# Mutating a minibinder against a phage terminase small subunit

The target is a P27 family phage terminase small subunit from Bacillaceae.

Target sequence: MKAPEYFNETATKYFDFVVEELIKIDRLNTTDKPIIEGLAFNLSTMEECQKILLKEGFVLEGLHGKKEHPAVAISMKAQSKVLESFKILGLDASMRLKIDKNEDQQSDFIAALIG

Starting binder: SIRNKIINVMAVELIIPDQPSLALVEIELEDGTTYLSQILIDKSGKMILTPMARTKPGEEYDYDSWYPGLPDDAPEEIREFLDDLGVIDINDNQ

Predicted structure:
């Protein structure tokens, strides 16, 4: 299964990673391609938003207080779709996307969740 | 005693080269309320709560409604969960 040609490098990376994970658990179906495409796109959107937020900050200075950066709402909407796509694809449980090949043992955050 | 227990946590950690990790978290409570959040995890392991979304029992998600951190009326169970992980509210990380 191949990513759409119009995907940028980041979206293609996420697409290929999700496909590989589905193969590992024997759940890759060709009919799920549109869902996998949406998942990869939303993950790439979140990565872009995080780059912006790390540069500009999560909270902007206003005249009388702090306010949310506009990229937060975009990222949260993308996150909701990412998690929904995981449930549909059967990539459930407190998982597990080490999307970078710099795989180490699981992160301390995931370990703390499962206790 | 009746508490609003956490009955499910879904978490995905997004590891991005040259950036802090981003934990994508959804927490479901016994009464059907859900919380959607991102937790920023820097290289030192410091965990920072970013703004959140919430549904109430019997309601659909409102993607146009975000909270600038943990809502003031959030159940104690959510605050305890975040405190046990060592997560700092972004509004407190001034």

All structures and binding outcomes here are computer predictions, not measurements.

## Design 1: Trp66Phe

Is the binder mutation Trp66Phe neutral for predicted binding?

Prediction: Yes, neutral.

In this binder loop, phenylalanine keeps tryptophan's contacts with target Ala73 and Met76 and adds Glu68, so the smaller ring seems sufficient. The template, meaning the best design so far, remains the starting binder.

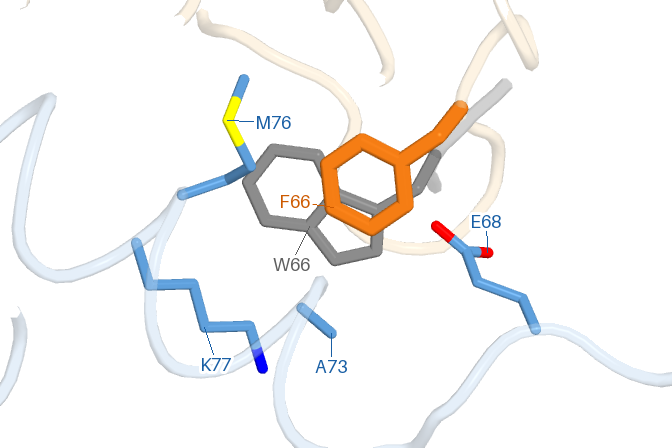
Trp66Phe, with the old side chain gray, the new one orange, and target Glu68, Ala73 and Met76 blue. The close-ups each come from a single predicted structure, whose polar contacts are dashed; the text counts only contacts that most of the models share.

## Design 2: Pro20Leu

Is the Pro20Leu variant predicted to bind more strongly than the template?

Prediction: No, far more weakly.

Either loop residue touches target Leu54, but binder Gln19 loses target Lys51, and binder Leu40 loses target Leu54. Proline restricts the backbone, so it may hold this loop in a useful shape.

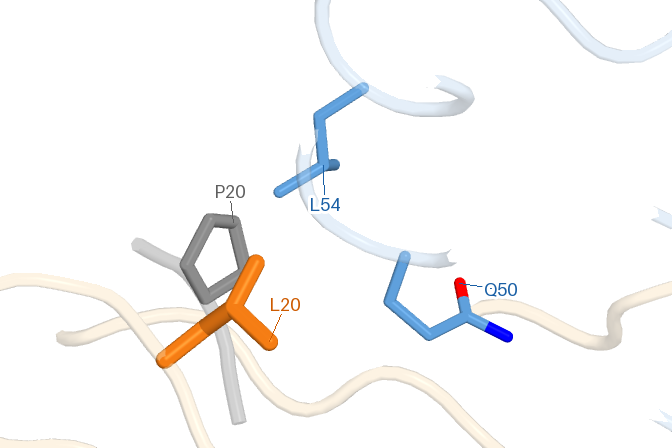
Pro20Leu beside target Gln50 and Leu54.

## Design 3: Val12Ile

Before Val12Ile goes on the order sheet, is it expected to hurt binding?

Prediction: No, it helps.

On the binder's first strand, isoleucine keeps target Phe86 and also reaches Leu83. Its extra carbon may fill this hydrophobic patch better, although valine gains the same contact in design 1 without benefit. Val12Ile enters the template.

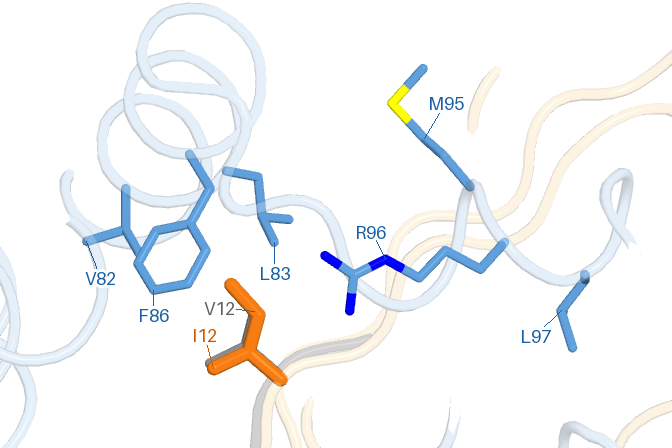
Val12Ile near target Leu83 and Phe86.

## Design 4: Glu13Leu/Met47Phe

Is Glu13Leu/Met47Phe modelled to bind less well than the template?

Prediction: Yes, less well.

On the first strand, leucine loses glutamate's hydrogen bonds to target Ser107. On the fourth, methionine rests against target Phe109, while the stiffer phenylalanine finds no lasting partner. Either loss could matter, and this design cannot separate them.

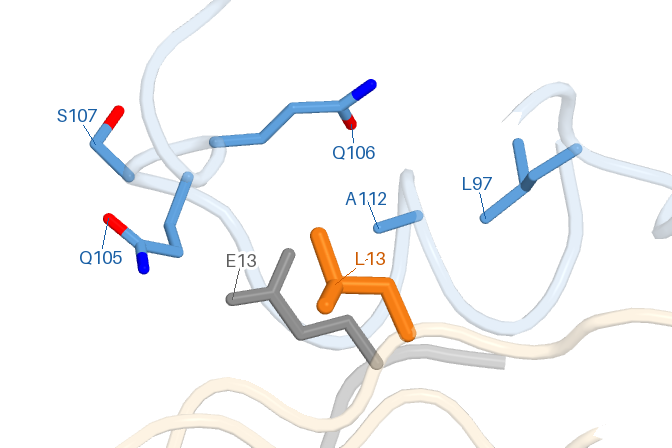
Glu13Leu near target Leu97, Gln106 and Ser107.

## Design 5: Met10Ile/Tyr63Ala

Is Met10Ile/Tyr63Ala neutral as far as computed binding goes?

Prediction: No, it's detrimental.

The first strand's long, flexible methionine spans target Leu83, Phe86, Lys87 and Asp92, whereas branched isoleucine reaches only Ala93. The loop tyrosine lies against target Met76 and Lys77, which alanine lets go. Both mutations shrink the packing surface, a plausible reason for the decline.

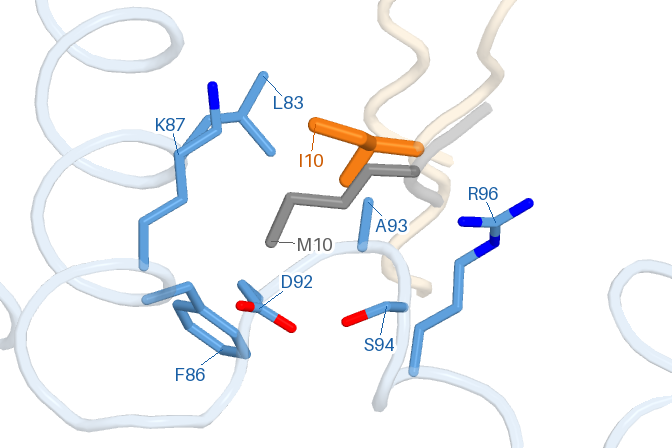
Met10Ile among target Leu83, Phe86, Lys87, Asp92 and Ala93.

## Design 6: Leu40Arg/Tyr67Leu

Is Leu40Arg/Tyr67Leu a stronger predicted binder than the template?

Prediction: Yes, stronger.

On the third strand, leucine touches target Leu54. Arginine, a long chain with a polar tip, instead lies against target Phe58 and hydrogen bonds to Gln50. Binder loop position 67 has no stable contact before or after. Elsewhere, binder Glu13 and Ile15 gain backbone hydrogen bonds to target Leu97. Neither mutation is tested alone, and both carry forward.

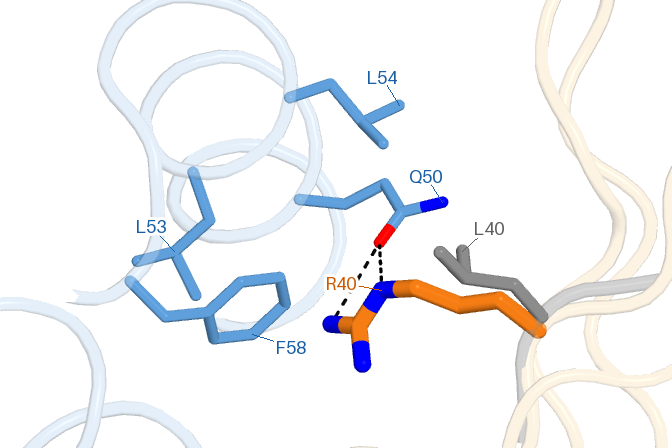
Leu40Arg with target Gln50, Leu54 and Phe58.

## Design 7: Ile12Met/Leu14Phe/Tyr63Phe/Ile90Tyr

Before ordering Ile12Met/Leu14Phe/Tyr63Phe/Ile90Tyr, should we expect it to hurt binding?

Prediction: Yes, binding suffers badly.

Binder positions 12 and 14 both leave target Leu97 for Leu43, and their strand's backbone bonds to target Leu97 disappear. Without its hydroxyl, binder position 63 loses a hydrogen bond to target Ser80. Loop position 90 keeps target Phe58. A displaced first strand could explain the drop, but no single mutation can be blamed.

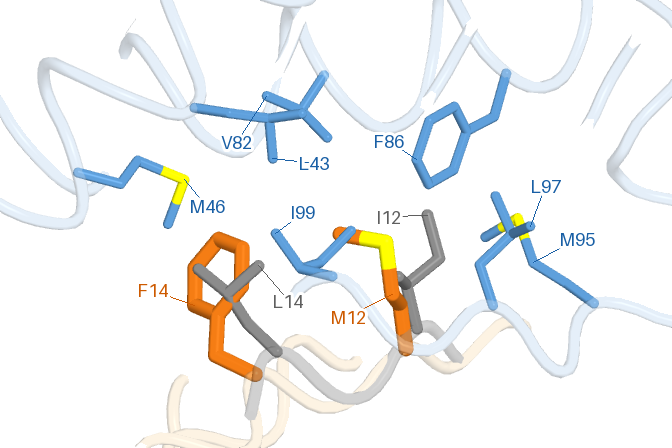
Ile12Met/Leu14Phe amid target Leu43, Met46, Phe86 and Leu97.

## Design 8: Glu26Asp/Leu36Gln

Is Glu26Asp/Leu36Gln predicted to bind less well than the template?

Prediction: Yes, less well.

On the second strand, the shorter aspartate touches target Leu83 but loses glutamate's salt bridge to Lys87. On the third, glutamine replaces leucine's packing against target Met76 and Ser80 with hydrogen bonds. Burying polar groups costs them their bonds to water, which the new contacts may not repay.

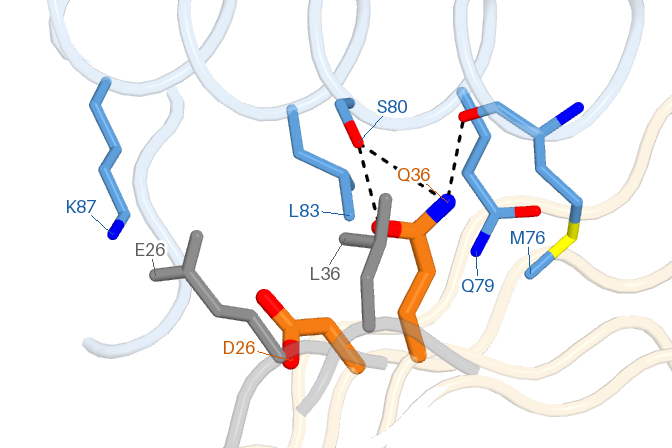
Glu26Asp/Leu36Gln facing target Met76, Ser80, Leu83 and Lys87.

## Design 9: Leu14Trp

Is Leu14Trp a neutral change for modelled binding?

Prediction: No, it's detrimental.

Tryptophan keeps leucine's partners, target Tyr14 and Leu97, hydrogen bonds to that tyrosine, and also reaches target Leu43, Met46 and Glu47. However, binder Val25 and Arg40 lose their hydrogen bonds to target Gln79 and Gln50, respectively. The bulky ring seems to gain local contacts at the expense of the wider fit.

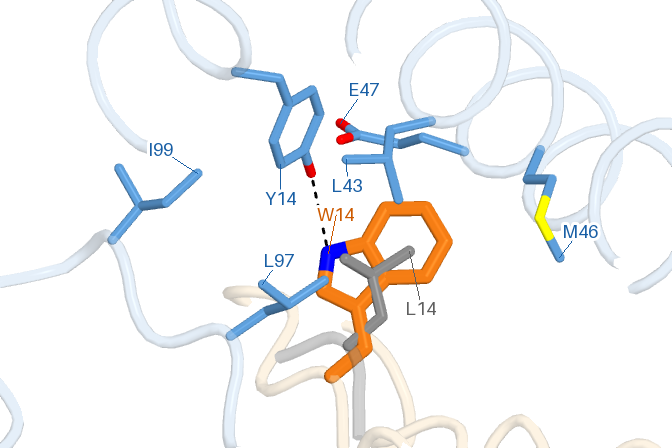
Leu14Trp among target Tyr14, Leu43, Met46, Glu47 and Leu97.

## Design 10: Pro20Lys

Is Pro20Lys expected to make a stronger binder than the template?

Prediction: No, a much weaker one.

In this template, proline touches target Leu54, and its backbone hydrogen bonds to target Gln50. Flexible lysine holds neither, and the first strand's contacts with target Leu97 thin out. As with leucine, the result suggests that the loop depends on proline's shape.

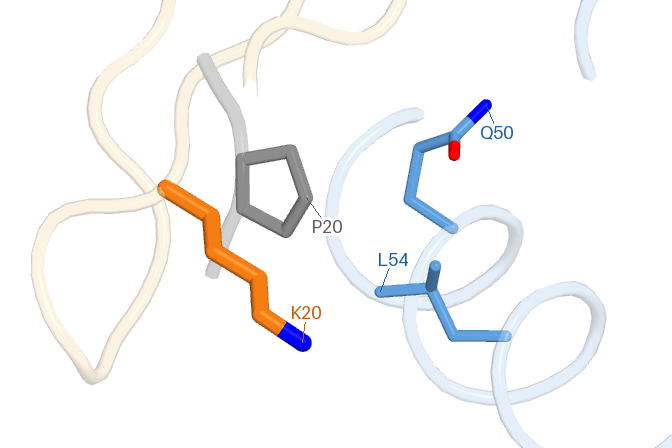
Pro20Lys beside target Gln50 and Leu54.

## Design 11: Gln19Leu/Pro51Ser/Thr55Ser/Pro68Ile

Before Gln19Leu/Pro51Ser/Thr55Ser/Pro68Ile goes on the order sheet, does it hurt predicted binding?

Prediction: No, it actually helps.

In the binder's loops, Leu19 offers a more hydrophobic surface to the same target residues, Lys51 and Leu54, while Ile68 reaches target Phe58 and Glu68, which proline does not. On the fourth strand, Ser51 keeps target Met76 but loses Phe58 and Val72, and binder position 55 stays off the interface. Better loop packing may explain the gain, though the credit belongs to the group. All four join the template.

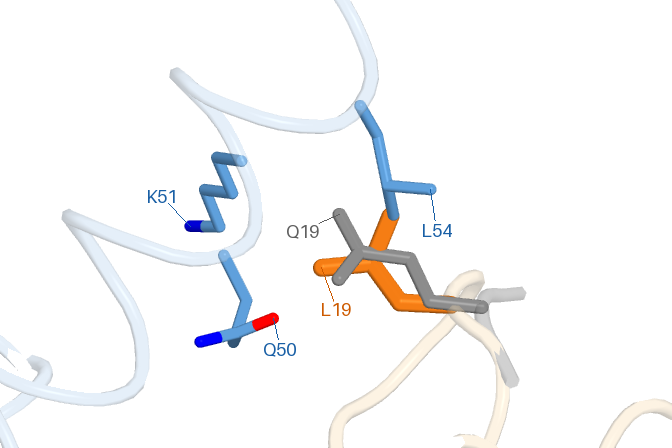
Gln19Leu with target Gln50, Lys51 and Leu54.

## Design 12: Val9Leu/Met47Tyr/Tyr63Ile/Ser65Tyr

Is Val9Leu/Met47Tyr/Tyr63Ile/Ser65Tyr computed to bind less well than the template?

Prediction: Yes, far less well.

In the template, Val9 meets target Leu113, Met47 meets target Phe109, Tyr63 covers target Met76 and Lys77, and Ser65 grazes target Glu68. The mutant cannot be placed reliably on the target, so there are no new contacts to explain the result.

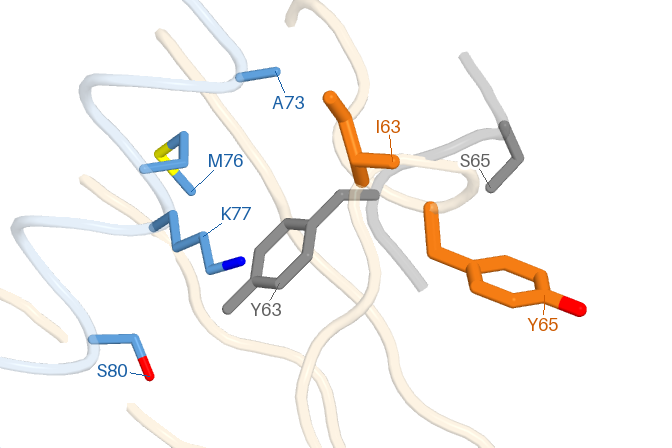
Tyr63Ile/Ser65Tyr with target Ala73, Met76, Lys77 and Ser80.

## Design 13: Val9Ala/Leu19Glu

Is Val9Ala/Leu19Glu neutral for predicted binding?

Prediction: No, it's strongly detrimental.

On the first strand, alanine gives up target Leu113 and only brushes Arg96 and Ile99. Glutamate keeps the loop's contacts with target Lys51 and Leu54, but forms no salt bridge with the lysine. Lost packing and a charge beside a hydrophobic residue may both contribute.

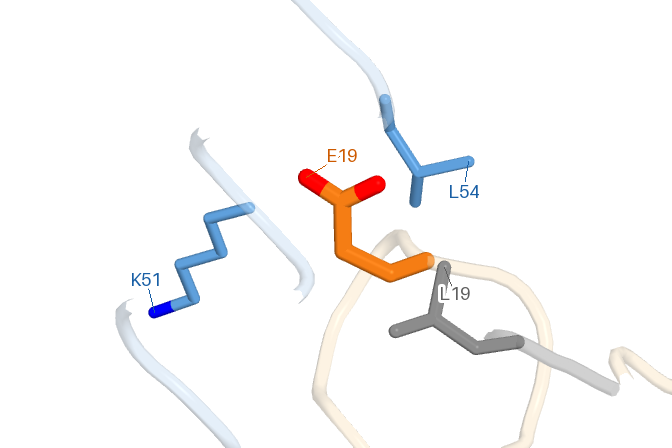
Leu19Glu next to target Lys51 and Leu54.

## Design 14: Glu13Leu/Leu85Thr

Is Glu13Leu/Leu85Thr modelled as a stronger binder than the template?

Prediction: Yes, stronger.

Binder position 13 loses target Ile110 and finds no steady replacement. In the binder's helix, threonine keeps target Ala112 and Leu113 but loses Phe109. These losses don't explain the gain, although binder Val25 recovers its backbone bond to target Gln79 and binder Arg40 regains target Phe58. Glu13Leu also appears in the unfavorable design 4, so its partner mutation or the template evidently matters. Both mutations are kept.

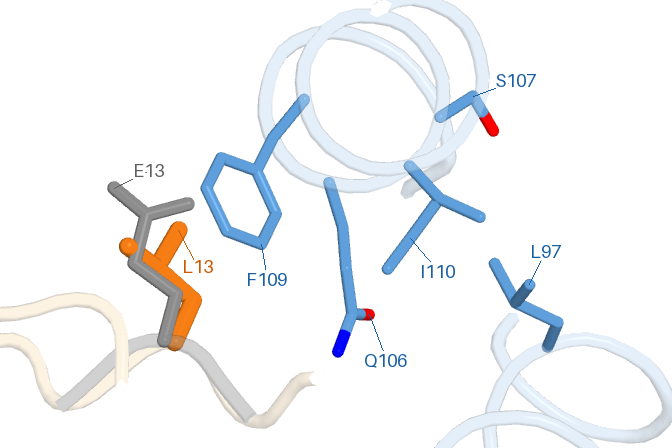
Glu13Leu near target Ser107, Phe109 and Ile110.

## Design 15: Ile12Val

Before ordering Ile12Val, should we expect binding to suffer?

Prediction: No, it's essentially neutral.

This reverses design 3, but valine now touches both target Leu83 and Phe86, just as isoleucine does. The value of the extra carbon apparently depends on the surrounding sequence. The template keeps isoleucine.

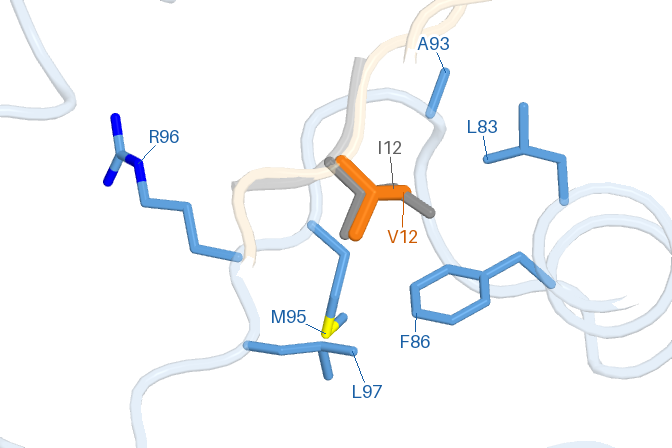
Ile12Val near target Leu83 and Phe86.

## Design 16: Ala11Tyr

Is the Ala11Tyr variant predicted to bind less well than the template?

Prediction: No, about as well.

On the first strand, alanine touches target Phe109, and tyrosine extends that to Ser94, Ile110 and Leu113. The contacts don't show why this wider reach brings no gain. Alanine stays.

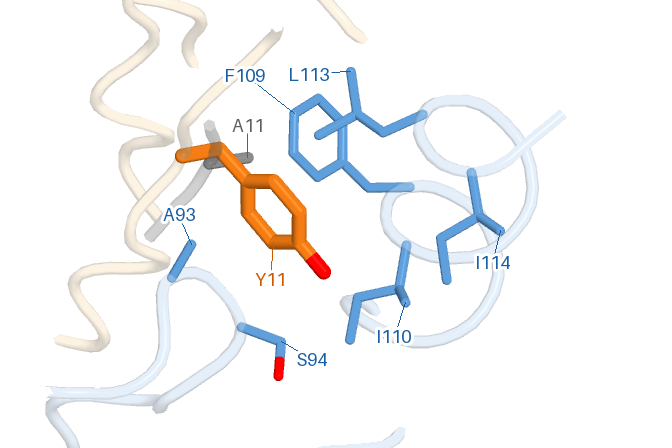
Ala11Tyr among target Ser94, Phe109, Ile110 and Leu113.

## What this target wants from a binder

The best overall is design 14, predicted to bind far better than the starting binder. It carries Val12Ile/Glu13Leu/Gln19Leu/Leu40Arg/Pro51Ser/Thr55Ser/Tyr67Leu/Pro68Ile/Leu85Thr.

Final binder: SIRNKIINVMAILLIIPDLPSLALVEIELEDGTTYLSQIRIDKSGKMILTSMARSKPGEEYDYDSWLIGLPDDAPEEIREFLDDTGVIDINDNQ

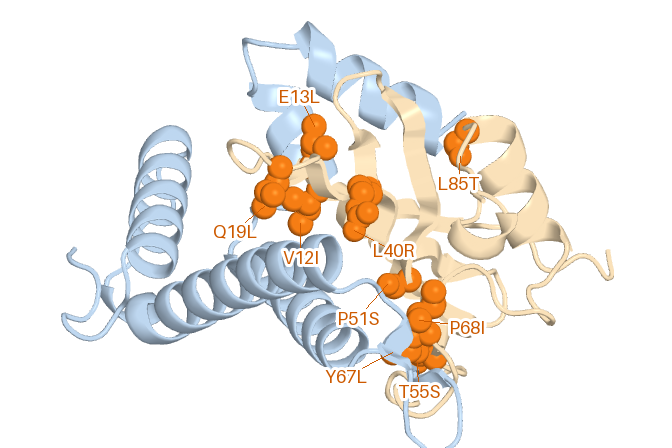
The final complex, with the target pale blue, the binder pale orange and side chains that differ from the start as orange spheres.

The predictions favor medium-sized hydrophobic side chains on the binder's first strand: methionine at 10 and isoleucine or valine at 12 around target Leu83, and leucine at 14 against target Tyr14 and Leu43. Binder Leu19 and Ile68, both introduced in a group, add nonpolar contact with target Leu54 and Phe58. Binder Leu36 and Tyr63 cover target Met76, while binder Ala23, Ile41 and Phe81 meet the target's Phe109 and Leu113 patch.

The favored polar contacts join binder Glu26 to target Lys87, binder Arg40 to target Gln50, and binder Gln38 and the Val25 and Ser37 backbones to target Gln79.

The predictions argue most directly against replacing binder Pro20 or putting tryptophan at 14. With less certainty, because the mutations come in combination, they also disfavor shortening positions 9, 10, 26 or 63, an aromatic ring at 47, glutamate at 19 and glutamine at 36.